Designing a minibinder against Halanaerobium acylphosphatase

The binder in this study covers a patch of Halanaerobium acylphosphatase formed by a glycine-rich loop, the helix that follows it, and a second loop bearing a proline, a serine and a phenylalanine. It is a helical protein of 69 residues, and it meets this surface mainly with its first and third helices. None of these binders has been made or tested; all structures and binding effects are predictions.

Target sequence: MTVKKVQKQIFISGRVQGVGFRAFCQKQASALKIKGWVKNLKDSRVEAVIEGKETNIRQMIKKLKKGPSFARVDNLKIIDRDLTGFNNFEIKY

Starting binder: DEEEEREGAEEMAEILEAMDDPLARFVARILRRIRRRGAVRRFLRIYDRNDDPETAEEALRLGRRILRQ

Folding the sequences together gives this model.
């Protein structure tokens, strides 16, 4: 049985900037073999595009709902997207 | 609460220390020395580049003082 890969675009709201959220995302993505990127938006949200095995993406989403210790995650907006074929996980500035 | 904050700071310090980024490693060293939640976020904002240059410079000066102790 072939394991399905998916890509999600996620917008994260709350006290999520200035708390090391992007570094946290990179650590979790590495552990879950997830590719894509994460960046801070000017409207104070964090945006992530994550691509990987569906089961690992579900685990990543659970991690994002909690965030690092100093974050307060109020909401996730999740959008399904077509695969890109990312080769790494990049923190964007 | 104080113990929980220390555990959170240590977890973040481990994440930052593993990065190939001198600023991240500098902030990681500071996080291991400080004891208050407000101070932790001040230094995480430096790494996250979330402050204007003047505010960031003041925090860097404080961080260097902390590391000299």
């Amino acid at each position: 049985m072939t394991v399905k890969k998916v890509q999600k675009q996620i917008f994260i709201s709350g006290r999520v900037q200035g708390v090391g959220f992007r570094a946290f995302c990179q650590k979790q993505a590495s552990a879950l073999k997830i590719k894509g990127w994460v960046k801070n938006l000017k409207d104070s949200r964090v945006e992530a595009v994550i691509e990987g095995k569906e089961t690992n993406i579900r685990q990543m989403i659970k991690k994002l709902k909690k965030g690092p210790s100093f974050a307060r995650v109020d909401n996730l907006k999740i959008i399904d997207r077509d695969l890109t074929g990312f080769n790494n996980f990049e923190i964007k500035y | 609460d104080e113990e929980e904050e220390r555990e959170g700071a240590e977890e973040m310090a481990e994440i930052l220390e593993a990065m190939d980024d001198p600023l991240a490693r500098f902030v990681a060293r500071i996080l291991r020395r400080i004891r208050r939640r407000g101070a932790v976020r001040r230094f995480l904002r430096i790494y996250d580049r979330n402050d204007d240059p003047e505010t960031a410079e003041e925090a860097l000066r404080l961080g260097r003082r902390i590391l000299r102790q």

Each variant is compared with the parent, meaning the best design so far, and all substitutions are in the binder.

Problem: Evaluate the effect of A9P on the binder's affinity for the target.

Solution: Predicted affinity falls sharply. Ala9, in helix 1, only grazes the target's Phe70, and with proline there the binder has no reliably modelled position on the target. Proline lacks the backbone NH that a helix needs for hydrogen bonding, so it probably distorts helix 1.

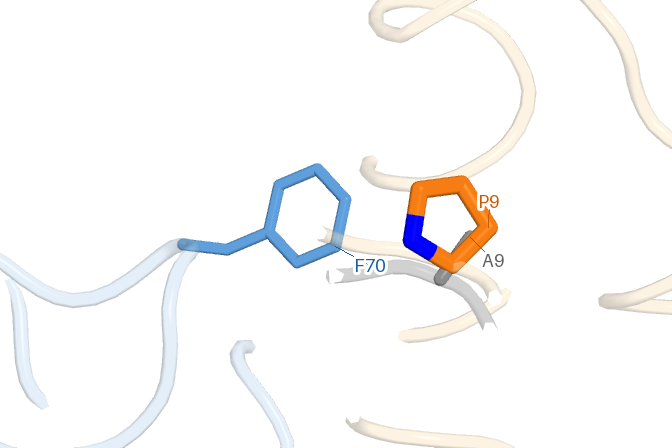
A9P beside the target's Phe70; in the close-ups, old side chains are gray, new ones orange and target residues blue. Throughout, dashed lines are the polar contacts of just the one model drawn; the discussion ignores those that don't recur across predictions.

Problem: Would the M12K variant bind less well than the parent?

Solution: Yes, it is predicted to bind far less well. Met12, in helix 1, rests against the target's Gly20 and Pro68, while the lysine variant finds no convincing binding arrangement. Neither target residue can neutralize a positive charge, so burying lysine here is likely to be costly.

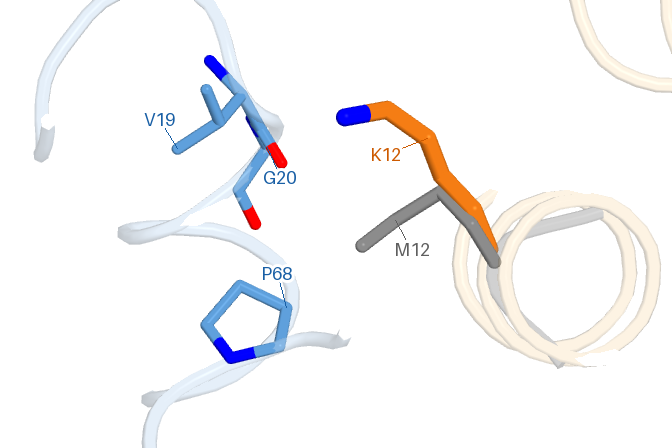
M12K, with the variant laid onto the parent's pose, near the target's Val19, Gly20 and Pro68.

Problem: With I15V, is binding tightened or loosened?

Solution: Loosened, by the look of the prediction. Ile15, in helix 1, lies against Ala23, Phe24 and Lys27 of the target's helix. Valine, one carbon shorter, keeps Ala23 and Lys27 but no longer reaches Phe24, and that lost hydrophobic contact may account for the decline.

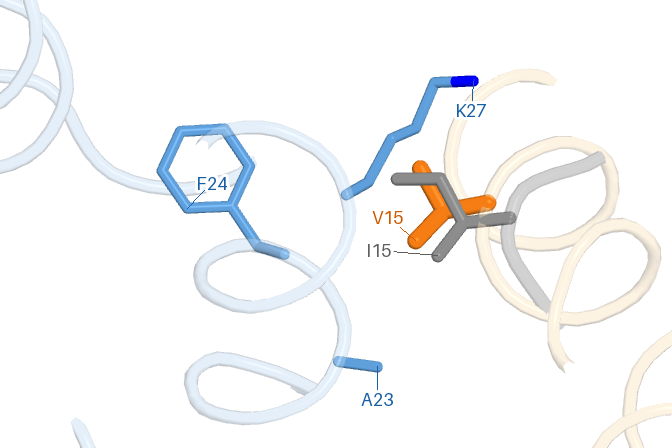
I15V with the target's Ala23, Phe24 and Lys27.

Problem: Consider E5W together with A9M. Does the pair raise, lower or preserve binding?

Solution: It lowers predicted binding. Glu5 and Ala9, a turn apart in helix 1, both just brush the target's Phe70, whereas tryptophan and methionine both settle against it. Extra hydrophobic contact with an aromatic ring usually helps, so the contacts do not explain this result, and neither substitution can be singled out.

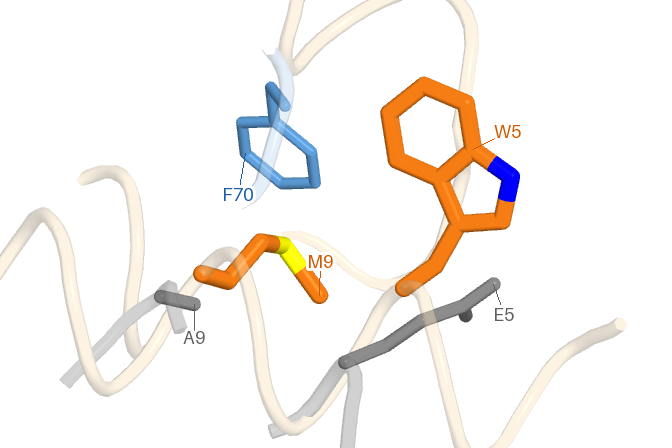
E5W and A9M around the target's Phe70.

Problem: What would you expect if I30V were applied to the binder?

Solution: Expect stronger binding, probably. Position 30 is in helix 2, where neither isoleucine nor valine makes lasting contact with the target. The smaller side chain may change how the binder's helices fit together, but the contacts offer no explanation. I30V is carried forward.

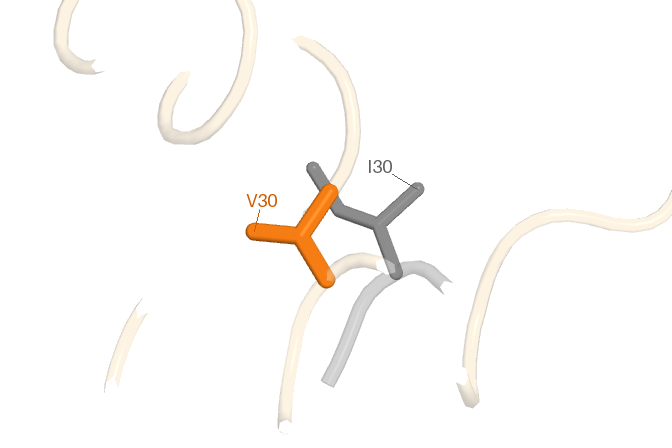
I30V, with no target residue close enough to be drawn.

Problem: Evaluate the effect of A18S and R49L on affinity for the target.

Solution: Predicted affinity increases. In helix 1, Ala18 has no persistent target contact, while serine touches the target's Lys27. In helix 3, Arg49 skims the target's Arg22 and Asn40, while leucine lies against Gln17 and Gly18 in the glycine-rich loop. Leucine offers that loop a nonpolar surface and removes a positive charge near Arg22, both plausible benefits.

The gain comes even though the binder's Arg45 loses its packing and backbone hydrogen bond with Gly18, and its Asp48 loses a backbone hydrogen bond to Asn40. The credit cannot be divided between the substitutions, and both join the parent.

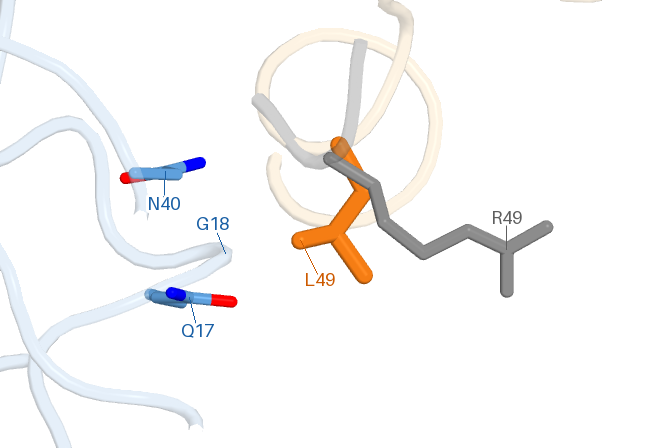
R49L with the target's Gln17, Gly18 and Asn40.

Problem: Would the A39S variant bind less well than the parent?

Solution: Yes, less well, according to the prediction. Neither alanine nor serine at this helix 3 position holds a contact with the target. Elsewhere, the binder's Arg41 comes near the target's like-charged Arg15, and the binder's Asp51 leaves the target's Tyr93. Serine favors helices less than alanine does, so the effect may be transmitted through helix 3.

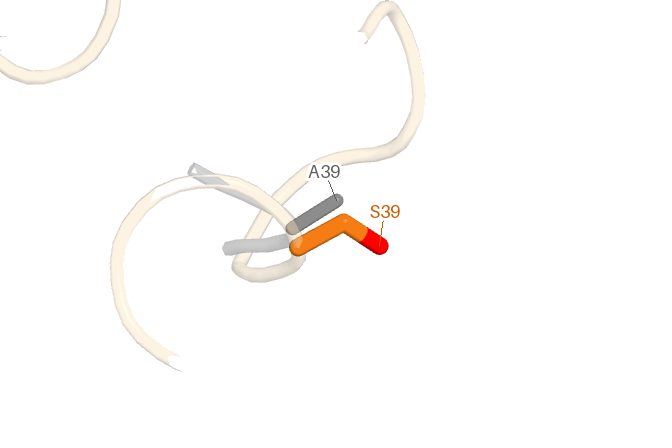
A39S, with no target residue near enough to show.

Problem: With R45Y and D48E, is binding tightened or loosened?

Solution: Greatly loosened, as modelled. Both positions are in helix 3. The parent's Asp48 hydrogen bonds to the target's backbone at Gly18, Val19 and Gly20, and holds Arg22 through a salt bridge and a hydrogen bond from its own backbone. Glutamate keeps the Arg22 interactions and still lies against both glycines, but of the bonds to the loop it retains only the one to Gly20. Tyrosine at 45 rests on Gly18, which arginine hardly touches. The binder's Ser18 also leaves Lys27, and its Arg41 approaches Arg15.

A loop like this can cradle an anion among its backbone NH groups, and glutamate may be too long to seat its carboxylate there. The tyrosine could also contribute to the loss.

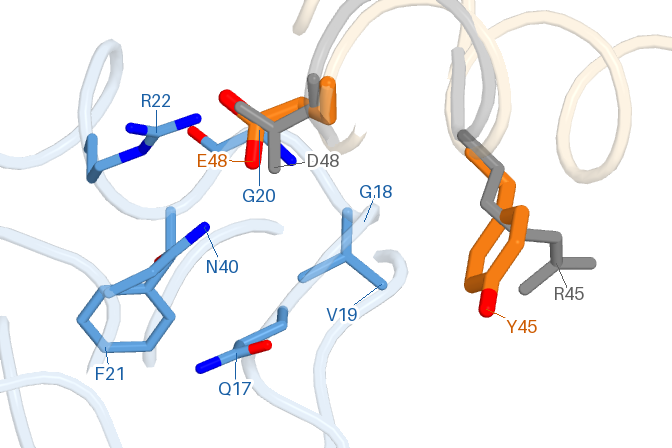
D48E and R45Y with the target's Gln17 through Arg22 and Asn40.

Problem: Consider E11D with L44Y. Do they raise, lower or preserve binding?

Solution: They lower predicted binding severely. In the parent, Glu11 of helix 1 hydrogen bonds to both the side chain and the backbone of the target's Ser69, and Leu44 of helix 3 nestles against the target's Val19 and Phe70. The variant cannot be placed on the target with confidence. Aspartate may fall short of the serine, tyrosine may crowd the leucine's site, or both.

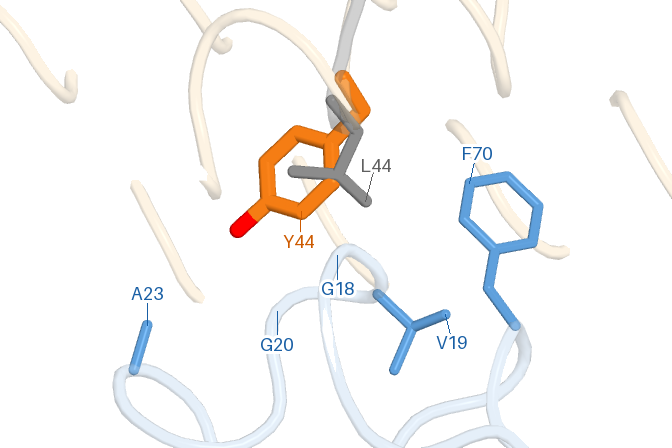
L44Y with the target's Gly18, Val19, Gly20, Ala23 and Phe70.

Problem: What would you expect from E5M combined with N50L?

Solution: Expect much weaker binding, most likely. Glu5 in the current parent lies against the target's Phe70, but methionine only glances off it. Asn50, in the loop after helix 3, has no stable target contact, and leucine scarcely reaches the target's Tyr93.

Nearby, the binder's Leu49 comes away from Gln17 and Gly18, its Asp51 loses a salt bridge with Arg22, its Arg45 returns to Gly18, and its Arg41 nears Arg15. Asparagine often supports the turn at a helix end, so replacing it might rearrange this region, though the two substitutions are not separated here.

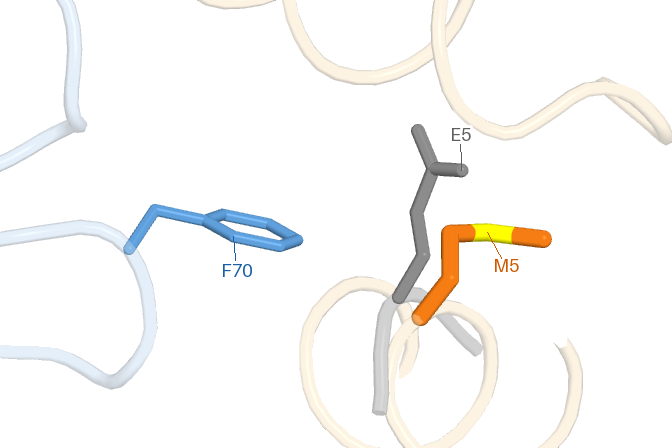
E5M beside the target's Phe70.

Problem: Evaluate the effect of L44G on affinity for the target.

Solution: Predicted affinity drops steeply. Glycine removes the side chain that meets the target's Val19 and Phe70, and no dependable model of the complex results. This substitution stands alone, so it shows that position 44 matters, probably because glycine both empties a hydrophobic site and makes helix 3 more flexible.

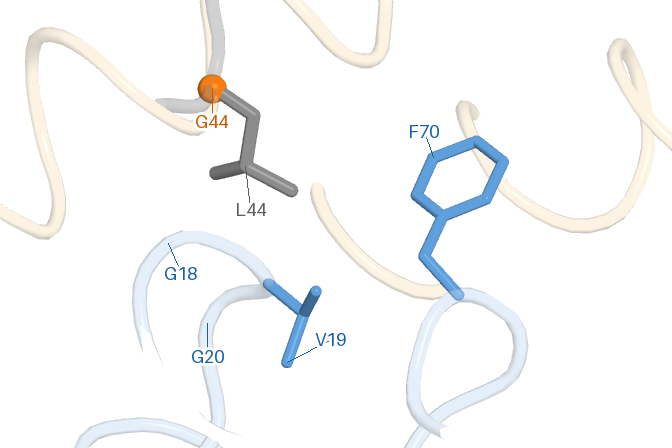
L44G with the target's Gly18, Val19, Gly20 and Phe70.

Problem: Would a variant carrying E14D and A59I bind less well than the parent?

Solution: No, it is predicted to bind better. Glutamate and aspartate at position 14, in helix 1, make equally faint contact with the target's Lys27. Position 59, in helix 4, has no sustained target contact as alanine or isoleucine. The binder's Asp51 even loses its salt bridge to Arg22, so the interface does not account for the gain, although isoleucine might improve packing within the binder. Both substitutions pass into the parent.

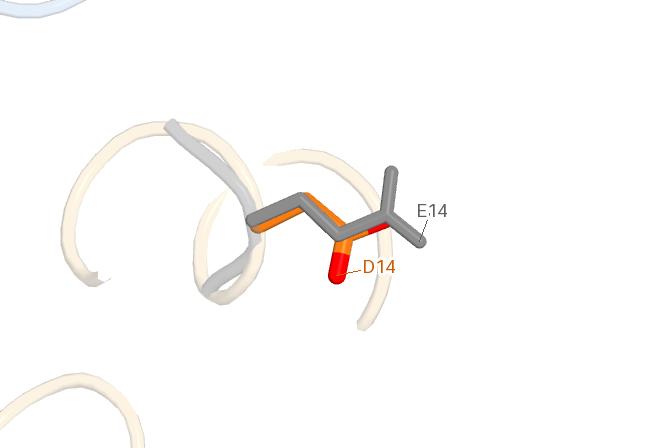
E14D, with no target residue close enough to appear.

Problem: With I15L, is binding tightened or loosened?

Solution: Much loosened, judging by the prediction. Leucine touches the same target residues as isoleucine: Ala23, Phe24 and Lys27. However, the binder's Glu11 loses its hydrogen bond to the Ser69 backbone, and its Asp48 loses the salt bridge to Arg22. New contacts from the binder's Met19 to Ala23, Arg45 to Gly18 and Asp51 to Arg22 evidently do not compensate. Leucine's different branching may shift how the binder sits. Taken with I15V, this suggests that both length and shape matter here.

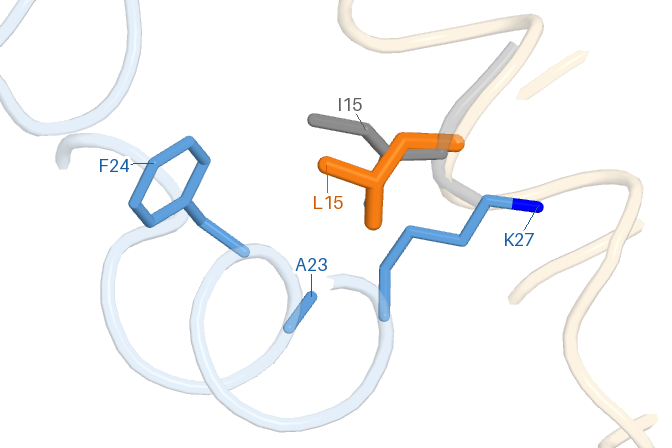
I15L with the target's Ala23, Phe24 and Lys27.

Problem: Consider R41E. Does it raise, lower or preserve binding?

Solution: It roughly preserves predicted binding. Arg41, in helix 3, leans on the target's Phe70 and sits near the target's positively charged Arg15. Glutamate keeps the Phe70 contact and removes the like-charge pairing, but forms no salt bridge. The apparent repulsion seems to cost little, and the parent keeps its arginine.

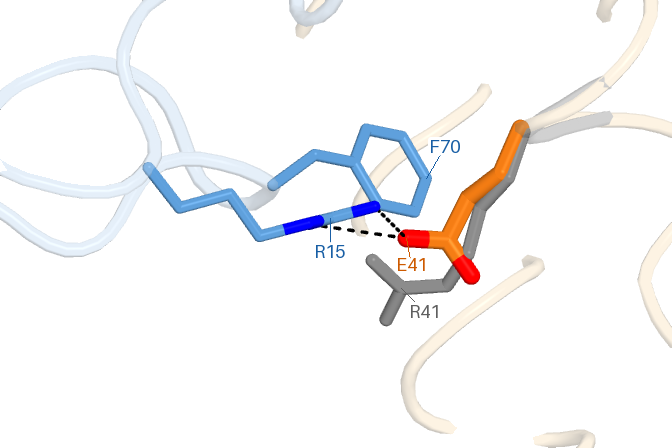
R41E with the target's Arg15 and Phe70.

Problem: What would you expect if G8Y and R41I were applied together?

Solution: Expect far weaker binding, probably. Gly8, in helix 1, lightly touches the target's Ser69 and Phe70, while tyrosine presses on Phe70 and hydrogen bonds to the backbone of the target's Val19. Isoleucine at 41 keeps the Phe70 contact without the charge near Arg15.

The binder's Glu4 gains contact with Phe70 and its Glu11 with Pro68, but its Glu5 and Val40 lose Phe70, and its Met12 loses Pro68. The bulky tyrosine may be wedging established contacts apart. Position 41 tolerates glutamate, but that does not clear isoleucine of blame.

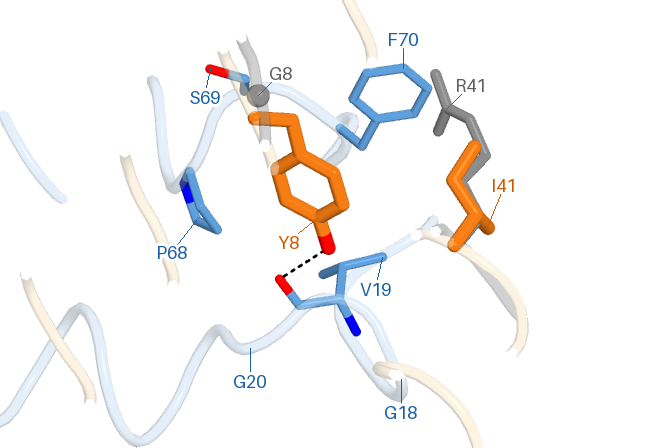
G8Y and R41I with the target's Gly18 through Gly20 and Pro68 through Phe70.

Problem: Evaluate the effect of E11Q and L44H on affinity for the target.

Solution: Predicted affinity decreases greatly. Glutamine at 11 lies against the target's Pro68 and Ser69 and keeps the bond to the serine's backbone, but loses the one to its side chain. Histidine at 44 retains the target's Val19 and loses Phe70. The binder's Glu5, Met12 and Asp48 also lose packing on Phe70, Pro68 and Gly20, respectively, while its Arg45 gains a hydrogen bond to the Gln17 backbone. A polar ring probably suits the hydrophobic site poorly, though losing the charge at 11 may matter too.

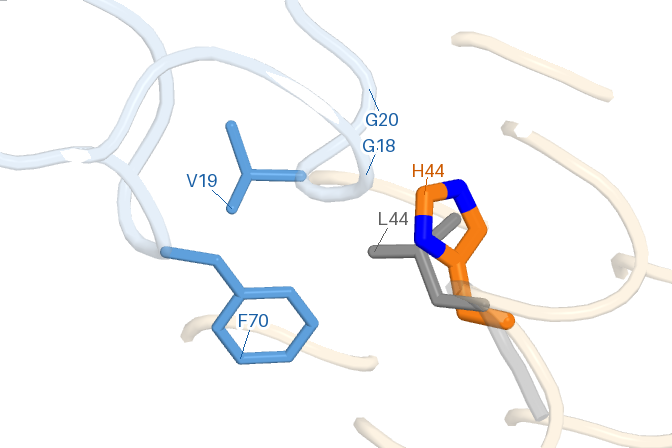
L44H with the target's Gly18, Val19, Gly20 and Phe70.

The best design overall carries E14D, A18S, I30V, R49L and A59I. It is predicted to bind far better than the starting binder, with a confidently modelled interface.

Final binder: DEEEEREGAEEMADILESMDDPLARFVARVLRRIRRRGAVRRFLRIYDLNDDPETAEEILRLGRRILRQ

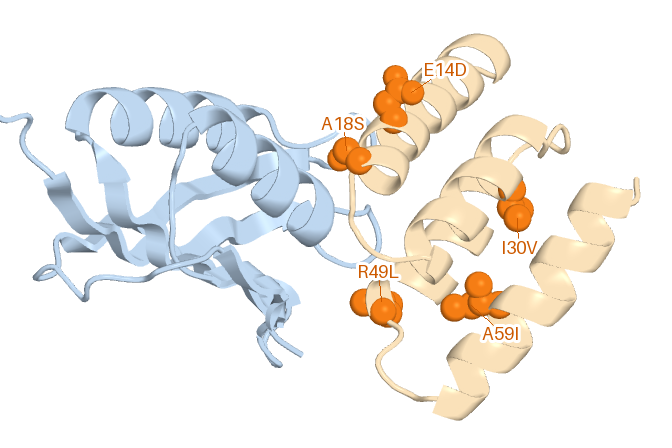
The whole final complex, with the target pale blue, the binder pale orange and the side chains that differ from the start as orange spheres.

For this target, the predictions favor a nonpolar center on the binder: Met12 against the target's Gly20 and Pro68, Ile15 against Ala23, Phe24 and Lys27, and Leu44 against Val19 and Phe70. The binder's Glu5, Val40 and Arg41 further surround Phe70, with either charge tolerated at 41. At the edge, the favored design sets Leu49 on the target's Gln17 and Gly18, and Asp51 on Tyr93.

The predictions also favor keeping two acidic anchors, the short Asp48 for the target's glycine-rich loop and Arg22, and the longer Glu11 for its Ser69, although each is only ever changed alongside another residue. They weigh against proline at 9, lysine at 12, valine or leucine at 15, serine at 39 and glycine at 44, and against the combinations that put rings at 44 or added bulk around Phe70. More contact does not reliably improve predicted binding, and positions away from the interface, such as 30, are worth exploring.